# A minibinder on a bacterial death-on-curing toxin

The surface covered by the binder was built mostly from helices, with loops along its edges. It combined a stretch rich in acidic side chains, a patch of aliphatic and aromatic residues, and loop segments with exposed backbone. It belonged to a bacterial toxin of the death-on-curing family, part of a type II toxin-antitoxin system.

Target sequence: MNGEYTFLTYDDVLELHGDMIRHFGGSPGLRDQGLLESALAQPMQSFGGQYVHENIFDMAAAYCFHIAKNHPFVDGNKRTAAYAALIFFGANGIQMSPDPEDFARVVNDVAAGAMSKEALTEYFRKHAAGS

Starting minibinder, 84 residues: MWERVVARLRRAVERGEDLREVFATLSEAEKLLFMNEMAFEDLAEGEDPREEIREVRRLLREGGFGEGALRVFRRLRERRRRRR

Computed backbone of the complex, before any changes:
Amino acid sequence: MNGEYTFLTYDDVLELHGDMIRHFGGSPGLRDQGLLESALAQPMQSFGGQYVHENIFDMAAAYCFHIAKNHPFVDGNKRTAAYAALIFFGANGIQMSPDPEDFARVVNDVAAGAMSKEALTEYFRKHAAGS
Amino acid sequence: MWERVVARLRRAVERGEDLREVFATLSEAEKLLFMNEMAFEDLAEGEDPREEIREVRRLLREGGFGEGALRVFRRLRERRRRRR
Repeated sequence: MNGEYTFLTYDDVLELHGDMIRHFGGSPGLRDQGLLESALAQPMQSFGGQYVHENIFDMAAAYCFHIAKNHPFVDGNKRTAAYAALIFFGANGIQMSPDPEDFARVVNDVAAGAMSKEALTEYFRKHAAGS
Repeated sequence: MWERVVARLRRAVERGEDLREVFATLSEAEKLLFMNEMAFEDLAEGEDPREEIREVRRLLREGGFGEGALRVFRRLRERRRRRR
């Protein structure tokens, strides 16, 4: 079976968020634990032994999209969403190196509701190095 | 982007500029992606980082930059290895 994946845990994402606050500023804190748990459940969602998000790009997009949209933290939701996806790619052997300004725009659009999860998947697919 | 950042850092090394000050001029997005590259390269088998990039990484790591992300990345890689 293709698709053995390493997923981020709740504690992993909390640590990434802490890192984002330490280096880029903002108020620390989790606004809603349930919203974070809901976002993190999306990439690993399965039915009948098959992941709902059928490939690594869909899974990474789910991390980014749902963290940014659910807004579980006081600050740093977009940064954490972006970084969660990047770390997930790296942990699964894919180096993602998009243009920084373009990636920032893409994540802002996701948070604002201007970019679908499917469009984000295609964005990631297009910018994978050596996948 | 990565090439632009690398070229900027290379020039700073050549000129003896303070690399921490140069790094501070990068945008948030540039810093985020550099932090990700640091974490990925630190755990990758293969080529050594270029000397100028290694120096910047050492200085930033001494200040704790990207340390949390590196710990997470290491845990994820270790969990993947154990599942085999």

All structures and changes in binding described here were predicted by computation, and none was measured. The binder met the target mainly through its helices 3 and 5. At each step, a script made one or two swaps in the best design so far, called the incumbent, and the variant was compared with that design.

## The acidic stretch and the nonpolar patch

Step 1 made the swap R75Y in helix 5, and the variant ranked far lower than the starting design. Binder Arg75 had formed salt bridges with target Asp12 and Glu15. With tyrosine there, the binder could not be placed reliably on the target. The likely reason was that a neutral aromatic ring could not replace a positive group shared between two carboxylates.

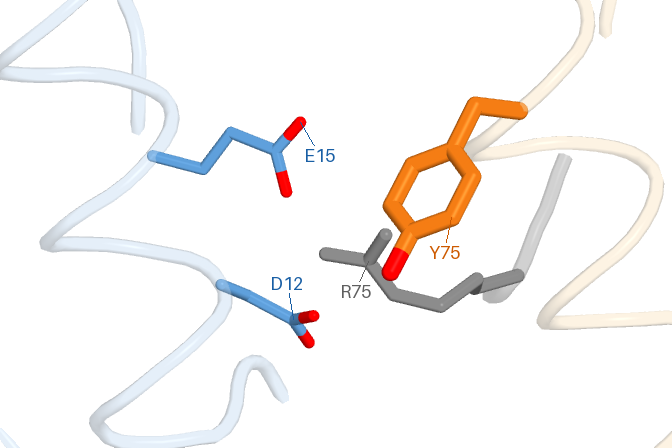
R75Y beside target Asp12 and Glu15, with the variant laid onto the earlier pose, the old side chain in gray, the new one in orange and target residues in blue. Throughout, dashed lines are the polar contacts of just the one model drawn; the discussion ignores those that don't recur across predictions.

Step 2, N36D in helix 3, was predicted to impair binding. Binder Asn36 had rested against target Leu86, and the variant gave no trustworthy model of the complex. Aspartate has nearly the shape of asparagine, but carries a charge and lacks the amide's hydrogen-bond donor. Either difference may have been costly beside a nonpolar residue.

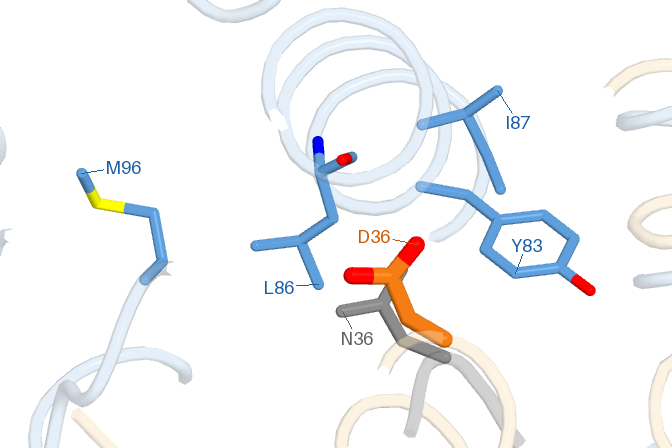
N36D with target Tyr83, Leu86, Ile87 and Met96.

Step 3 combined L32M in helix 3 with F73M in helix 5 and gave a better predicted binder. Binder Leu32 had lain against target Met20, Phe24 and Tyr83, while Met32 reached target Ala82 and Phe103. At binder position 73, methionine kept the contact that phenylalanine had made with target Ile87. A flexible, unbranched side chain may have fitted the nonpolar patch more closely, although neither swap was tested alone. Both were carried forward in the new incumbent.

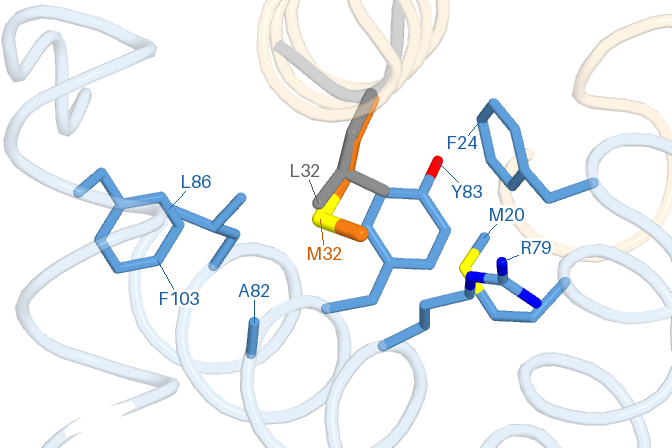
L32M among target Met20, Phe24, Ala82, Tyr83 and Phe103.

## The loop at target His23 and the faces of the two helices

In step 4, V56I in helix 4 came with F65E in the loop before helix 5, and the predicted effect was strongly negative. Binder Val56 had made no lasting contact with the target, whereas Phe65 had leaned on target His23. No dependable bound arrangement emerged. Trading that ring contact for a carboxylate was the more obvious suspect, but an effect of Ile56 on the binder's own fold could not be excluded.

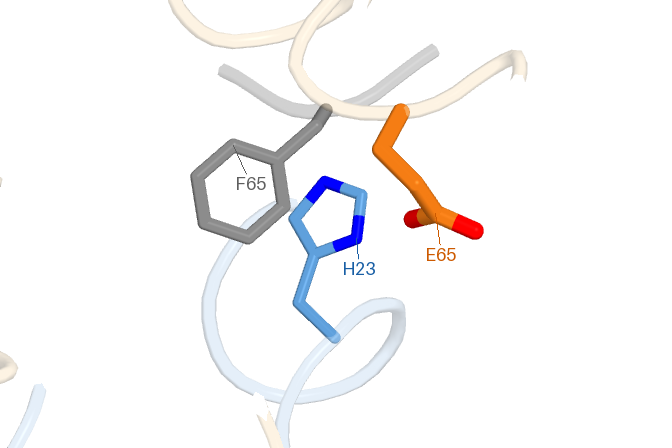
F65E beside target His23, with the variant superimposed on the earlier pose.

Step 5 placed L33Q and F40E in helix 3, and the design ranked far below the incumbent. Binder Leu33 had touched target Pro100, and Phe40 had covered target Gly90 and Gln95. The variant's position on the target was uncertain. Both swaps replaced a hydrophobic side chain with a polar one that is harder to remove from water, so either could have been responsible.

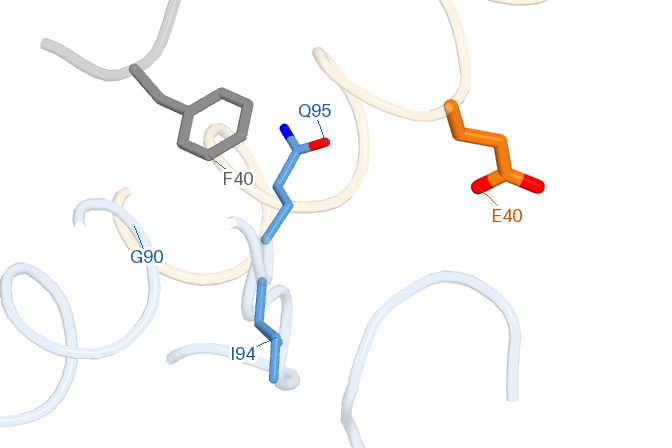
F40E near target Gly90, Ile94 and Gln95, with the variant overlaid on the earlier pose.

Step 6 paired G66N in the loop with L76D in helix 5 and was predicted to impair binding severely. The backbone of binder Gly66 had been hydrogen-bonded to target His23, and Leu76 had nestled among target Thr6, Leu8 and Ala91. The new contacts could not be modelled with confidence. Aspartate probably suited that largely nonpolar site poorly, and losing glycine may also have strained the loop.

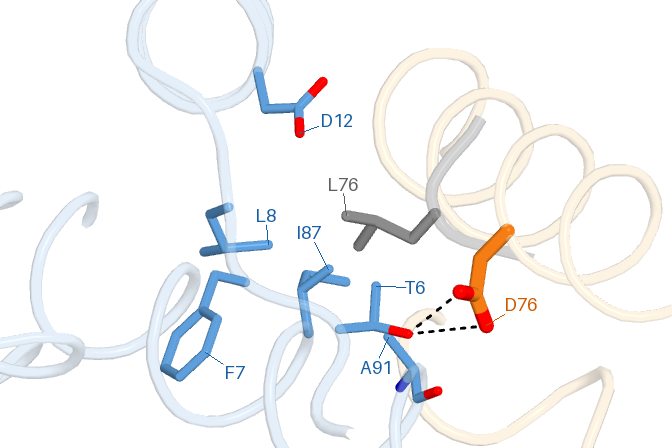
L76D with target Thr6, Leu8, Asp12 and Ala91.

Step 7 tested L76Y alone, which made a poorer predicted binder. Tyrosine kept the contacts with target Thr6 and Ala91 but lost the one with Leu8. Along the same helix, binder Val72 left target Leu16, and salt bridges disappeared between binder Arg75 and target Glu15 and between binder Arg79 and target Asp12. The larger ring seemed to have disturbed the seating of helix 5. The design from step 3 remained the incumbent.

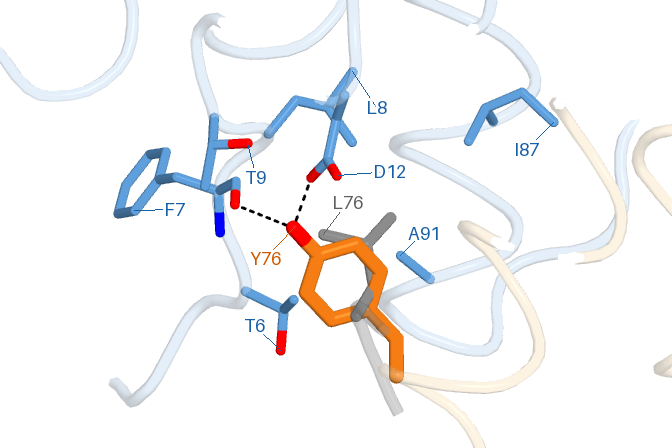
L76Y with target Thr6, Leu8, Asp12 and Ala91.

## Around target Asp19 and Phe24

Step 8 introduced G68T near the start of helix 5 and was predicted to improve binding. Binder Gly68 had offered only a backbone hydrogen bond to target Asp19. Threonine lay against target Glu15 and Asp19 and formed hydrogen bonds with Asp19 and Arg22, suggesting that a small hydroxyl-bearing side chain suited this charged surface. Elsewhere, binder Leu33 gained contact with target Phe103, and binder Phe40 with target Gly93 and Ile94. These gains apparently outweighed losses that included the backbone hydrogen bonds from binder Gly66 and Ala69 to the target. The variant became the incumbent.

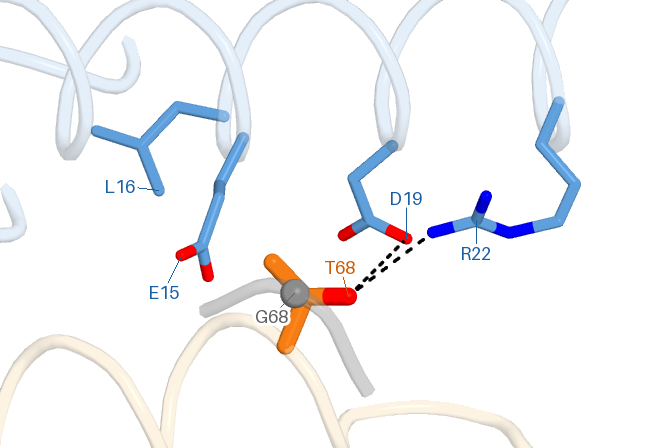
G68T among target Glu15, Leu16, Asp19 and Arg22.

With K31Q in helix 3 and F65E in the loop, step 9 ranked far lower. Binder Lys31 had lain along target Phe24, and binder Phe65 against target His23. The variant found no convincing placement. This was the second large setback involving F65E, which strengthened the suspicion against it, though each time another swap had come with it.

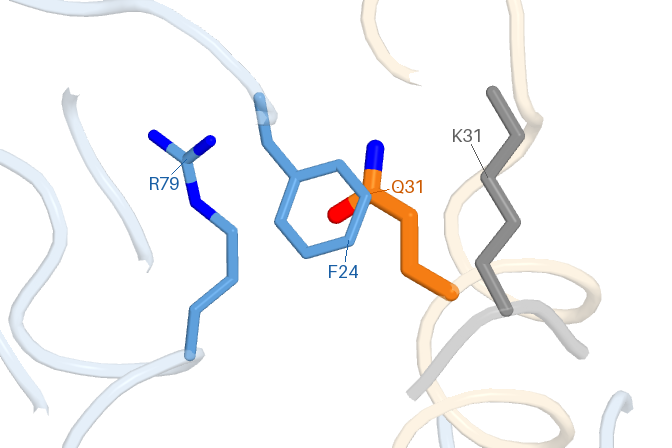
K31Q beside target Phe24 and Arg79.

Step 10 joined R50S in helix 4 to T68V, with a negative predicted effect. Neither residue at binder position 50 engaged the target consistently. Val68 touched target Glu15, Leu16 and Asp19 but lacked threonine's hydrogen bonds. The binder shifted, bringing its Phe23 onto target His23 and Phe24 and breaking the salt bridge from its Glu28 to target Arg79. Because valine resembles threonine with a methyl in place of the hydroxyl, the result hinted that polarity mattered here, although R50S may have contributed. The incumbent kept Thr68.

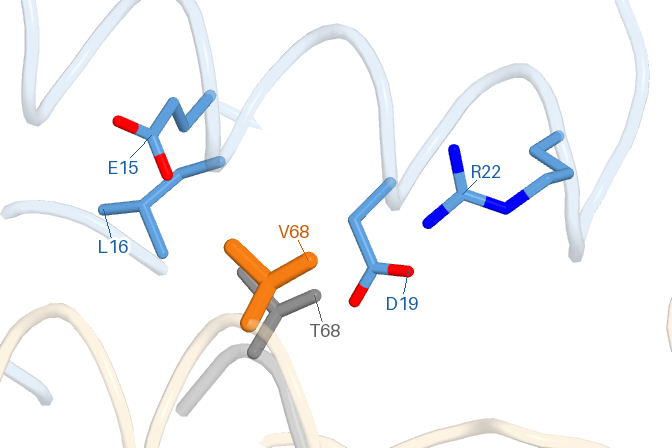
T68V among target Glu15, Leu16, Asp19 and Arg22.

## The target's loops from Gly93 to Pro100 and near Thr6

Step 11 made the adjacent swaps F40R and E41R in helix 3, and the design ranked far higher. Binder Arg40 covered the same target residues as phenylalanine had: Gly90, Gly93, Ile94 and Gln95. Binder Glu41 had only grazed target Gln95, and Arg41 had no persistent partner. Nearby, binder Asn36 gained a hydrogen bond to the backbone of target Leu86, and binder Leu33 exchanged target Phe103 for Met96.

The contacts at the swapped positions did not explain so large a gain. Added positive charge may have complemented a target that was acidic overall, or helix 3 may have settled more favorably. Neither swap could be credited separately, and both passed into the new incumbent.

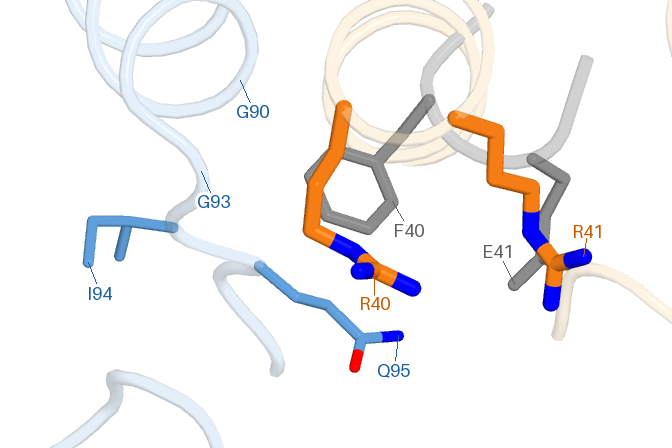
F40R and E41R with target Gly90, Gly93, Ile94 and Gln95.

Step 12, N36A in helix 3 with R80A in helix 5, produced a poorer predicted binder. In the incumbent, Asn36 formed hydrogen bonds to the backbone of target Leu86, Ile94 and Met96, while alanine retained only a nonpolar contact with Leu86. Binder Arg80 had touched target Thr6 and bonded to the backbone of Ala91, but Ala80 scarcely reached Thr6. Both swaps removed bonds to the target's main chain, so either or both could have accounted for the decline.

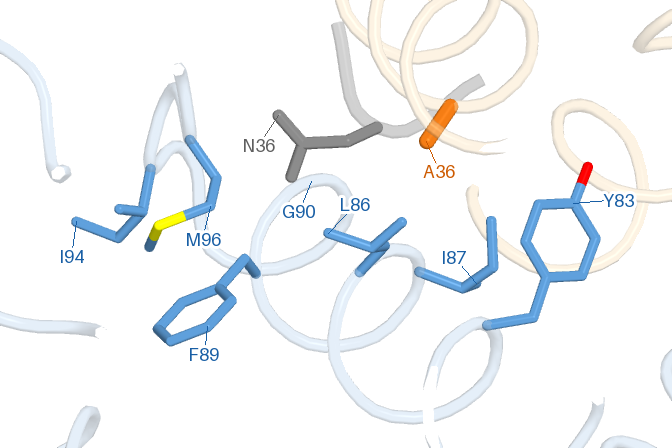
N36A with target Leu86, Gly90, Ile94 and Met96.

Step 13 brought together F65Y and L76A, and the predicted effect was strongly negative. Binder Phe65 had contacted target His23, and Leu76 had contacted target Thr6 and Leu8. No reliable complex was obtained. Alanine was probably too short to fill leucine's place, consistent with a site sensitive to both size and polarity, but the added hydroxyl at position 65 could also have mattered.

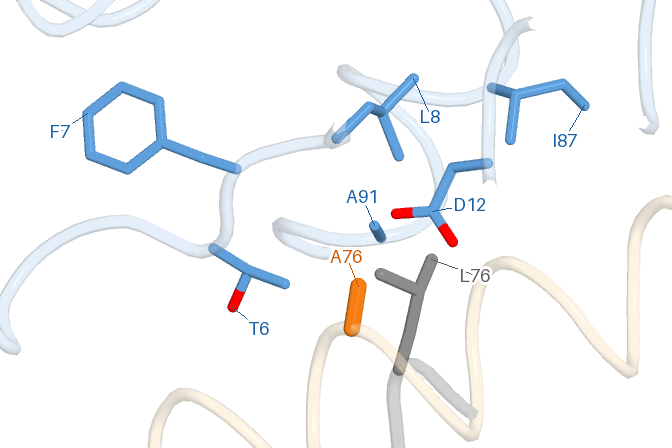
L76A with target Thr6, Leu8, Ile87 and Ala91.

In step 14, the single swap E37Y in helix 3 ranked far below the incumbent. Binder Glu37 had rested on target Gln95, which tyrosine only brushed. Contacts also vanished between binder Arg40 and target Ile94, binder Leu43 and target Ala91, and binder Arg80 and target Thr6. The spread of these losses suggested that the bulky ring altered how the binder sat against both loops.

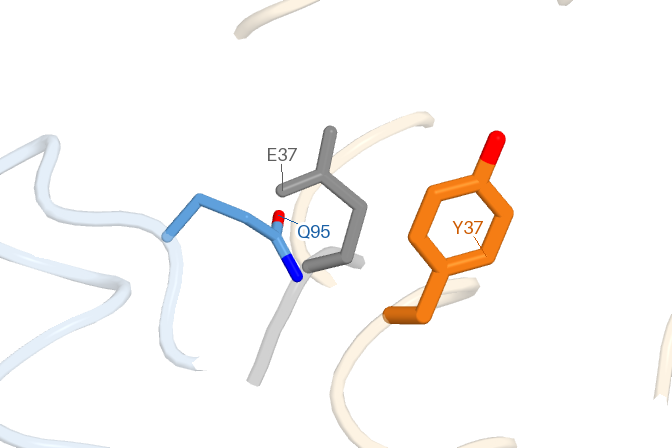
E37Y beside target Gln95.

Step 15 combined N36A with I53M in helix 4 and was predicted to impair binding. Binder position 53 had no regular contact with the target before or after. Ala36 again kept its contact with target Leu86 and gave up the hydrogen bonds to the backbone. Together with steps 2 and 12, this pointed to the value of the asparagine amide, although N36A was never tested alone.

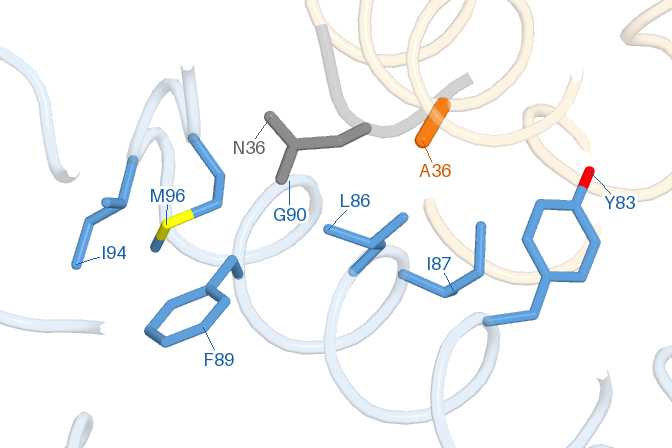
N36A among target Tyr83, Leu86, Ile94 and Met96.

Step 16 made the swap E30M in helix 3 and gave a far poorer predicted binder. Glutamate and methionine both lay against target Pro100. Other contacts were reshuffled: binder Leu33 moved from target Met96 to Phe103, binder Met35 lost target Tyr83, and binder Met32 gained target Leu86. These mixed changes offered no clear explanation for the size of the drop, and the swap was not kept.

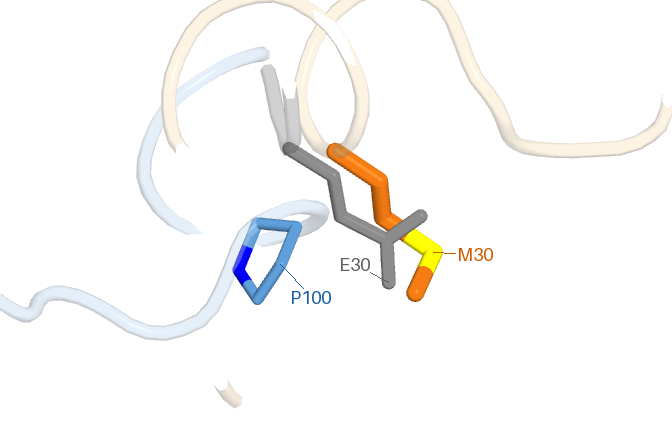
E30M beside target Pro100.

## The interface as a whole

The incumbent from step 11 was the best design overall and ranked far higher than the start. It carried L32M, F40R, E41R, G68T and F73M, and its interface was predicted with confidence.

Final sequence: MWERVVARLRRAVERGEDLREVFATLSEAEKMLFMNEMARRDLAEGEDPREEIREVRRLLREGGFGETALRVMRRLRERRRRRR

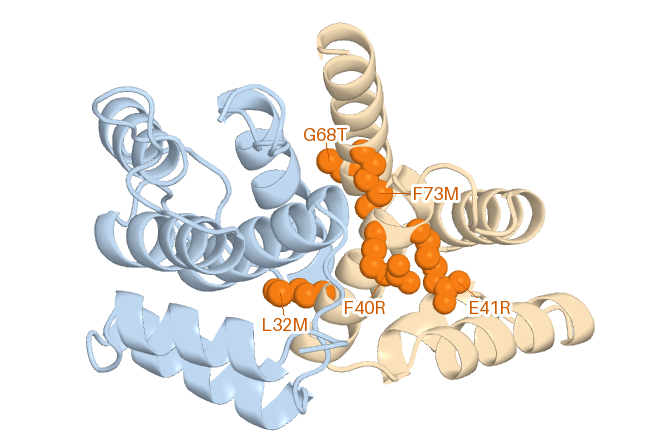
The whole final complex, with the target in pale blue, the binder in pale orange and the side chains that differ from the start as orange spheres.

On binder helix 5, the predictions favored positive charge facing target Asp12 and Glu15. The evidence was most direct for Arg75, while binder Arg71 and Arg79 formed neighboring salt bridges. They also favored a medium-sized aliphatic residue, leucine, at position 76 and threonine at position 68, although that threonine's hydrogen bonds did not persist in the final model.

On binder helix 3, they favored the neutral amide of Asn36 against the target's backbone and the retention of glutamate at positions 30 and 37. Evidence from paired swaps supported methionine at 32 together with methionine at 73 in helix 5, leucine at 33, arginines at 40 and 41, and phenylalanine at loop position 65 against target His23.

The swaps most clearly disfavored were tyrosine at binder positions 37, 75 or 76, aspartate at 36 and methionine at 30. With less certainty about the individual swaps, the predictions also argued against putting acidic residues in place of the hydrophobic contacts at 40, 65 and 76, or trimming binder Asn36, Leu76 and Arg80 to alanine.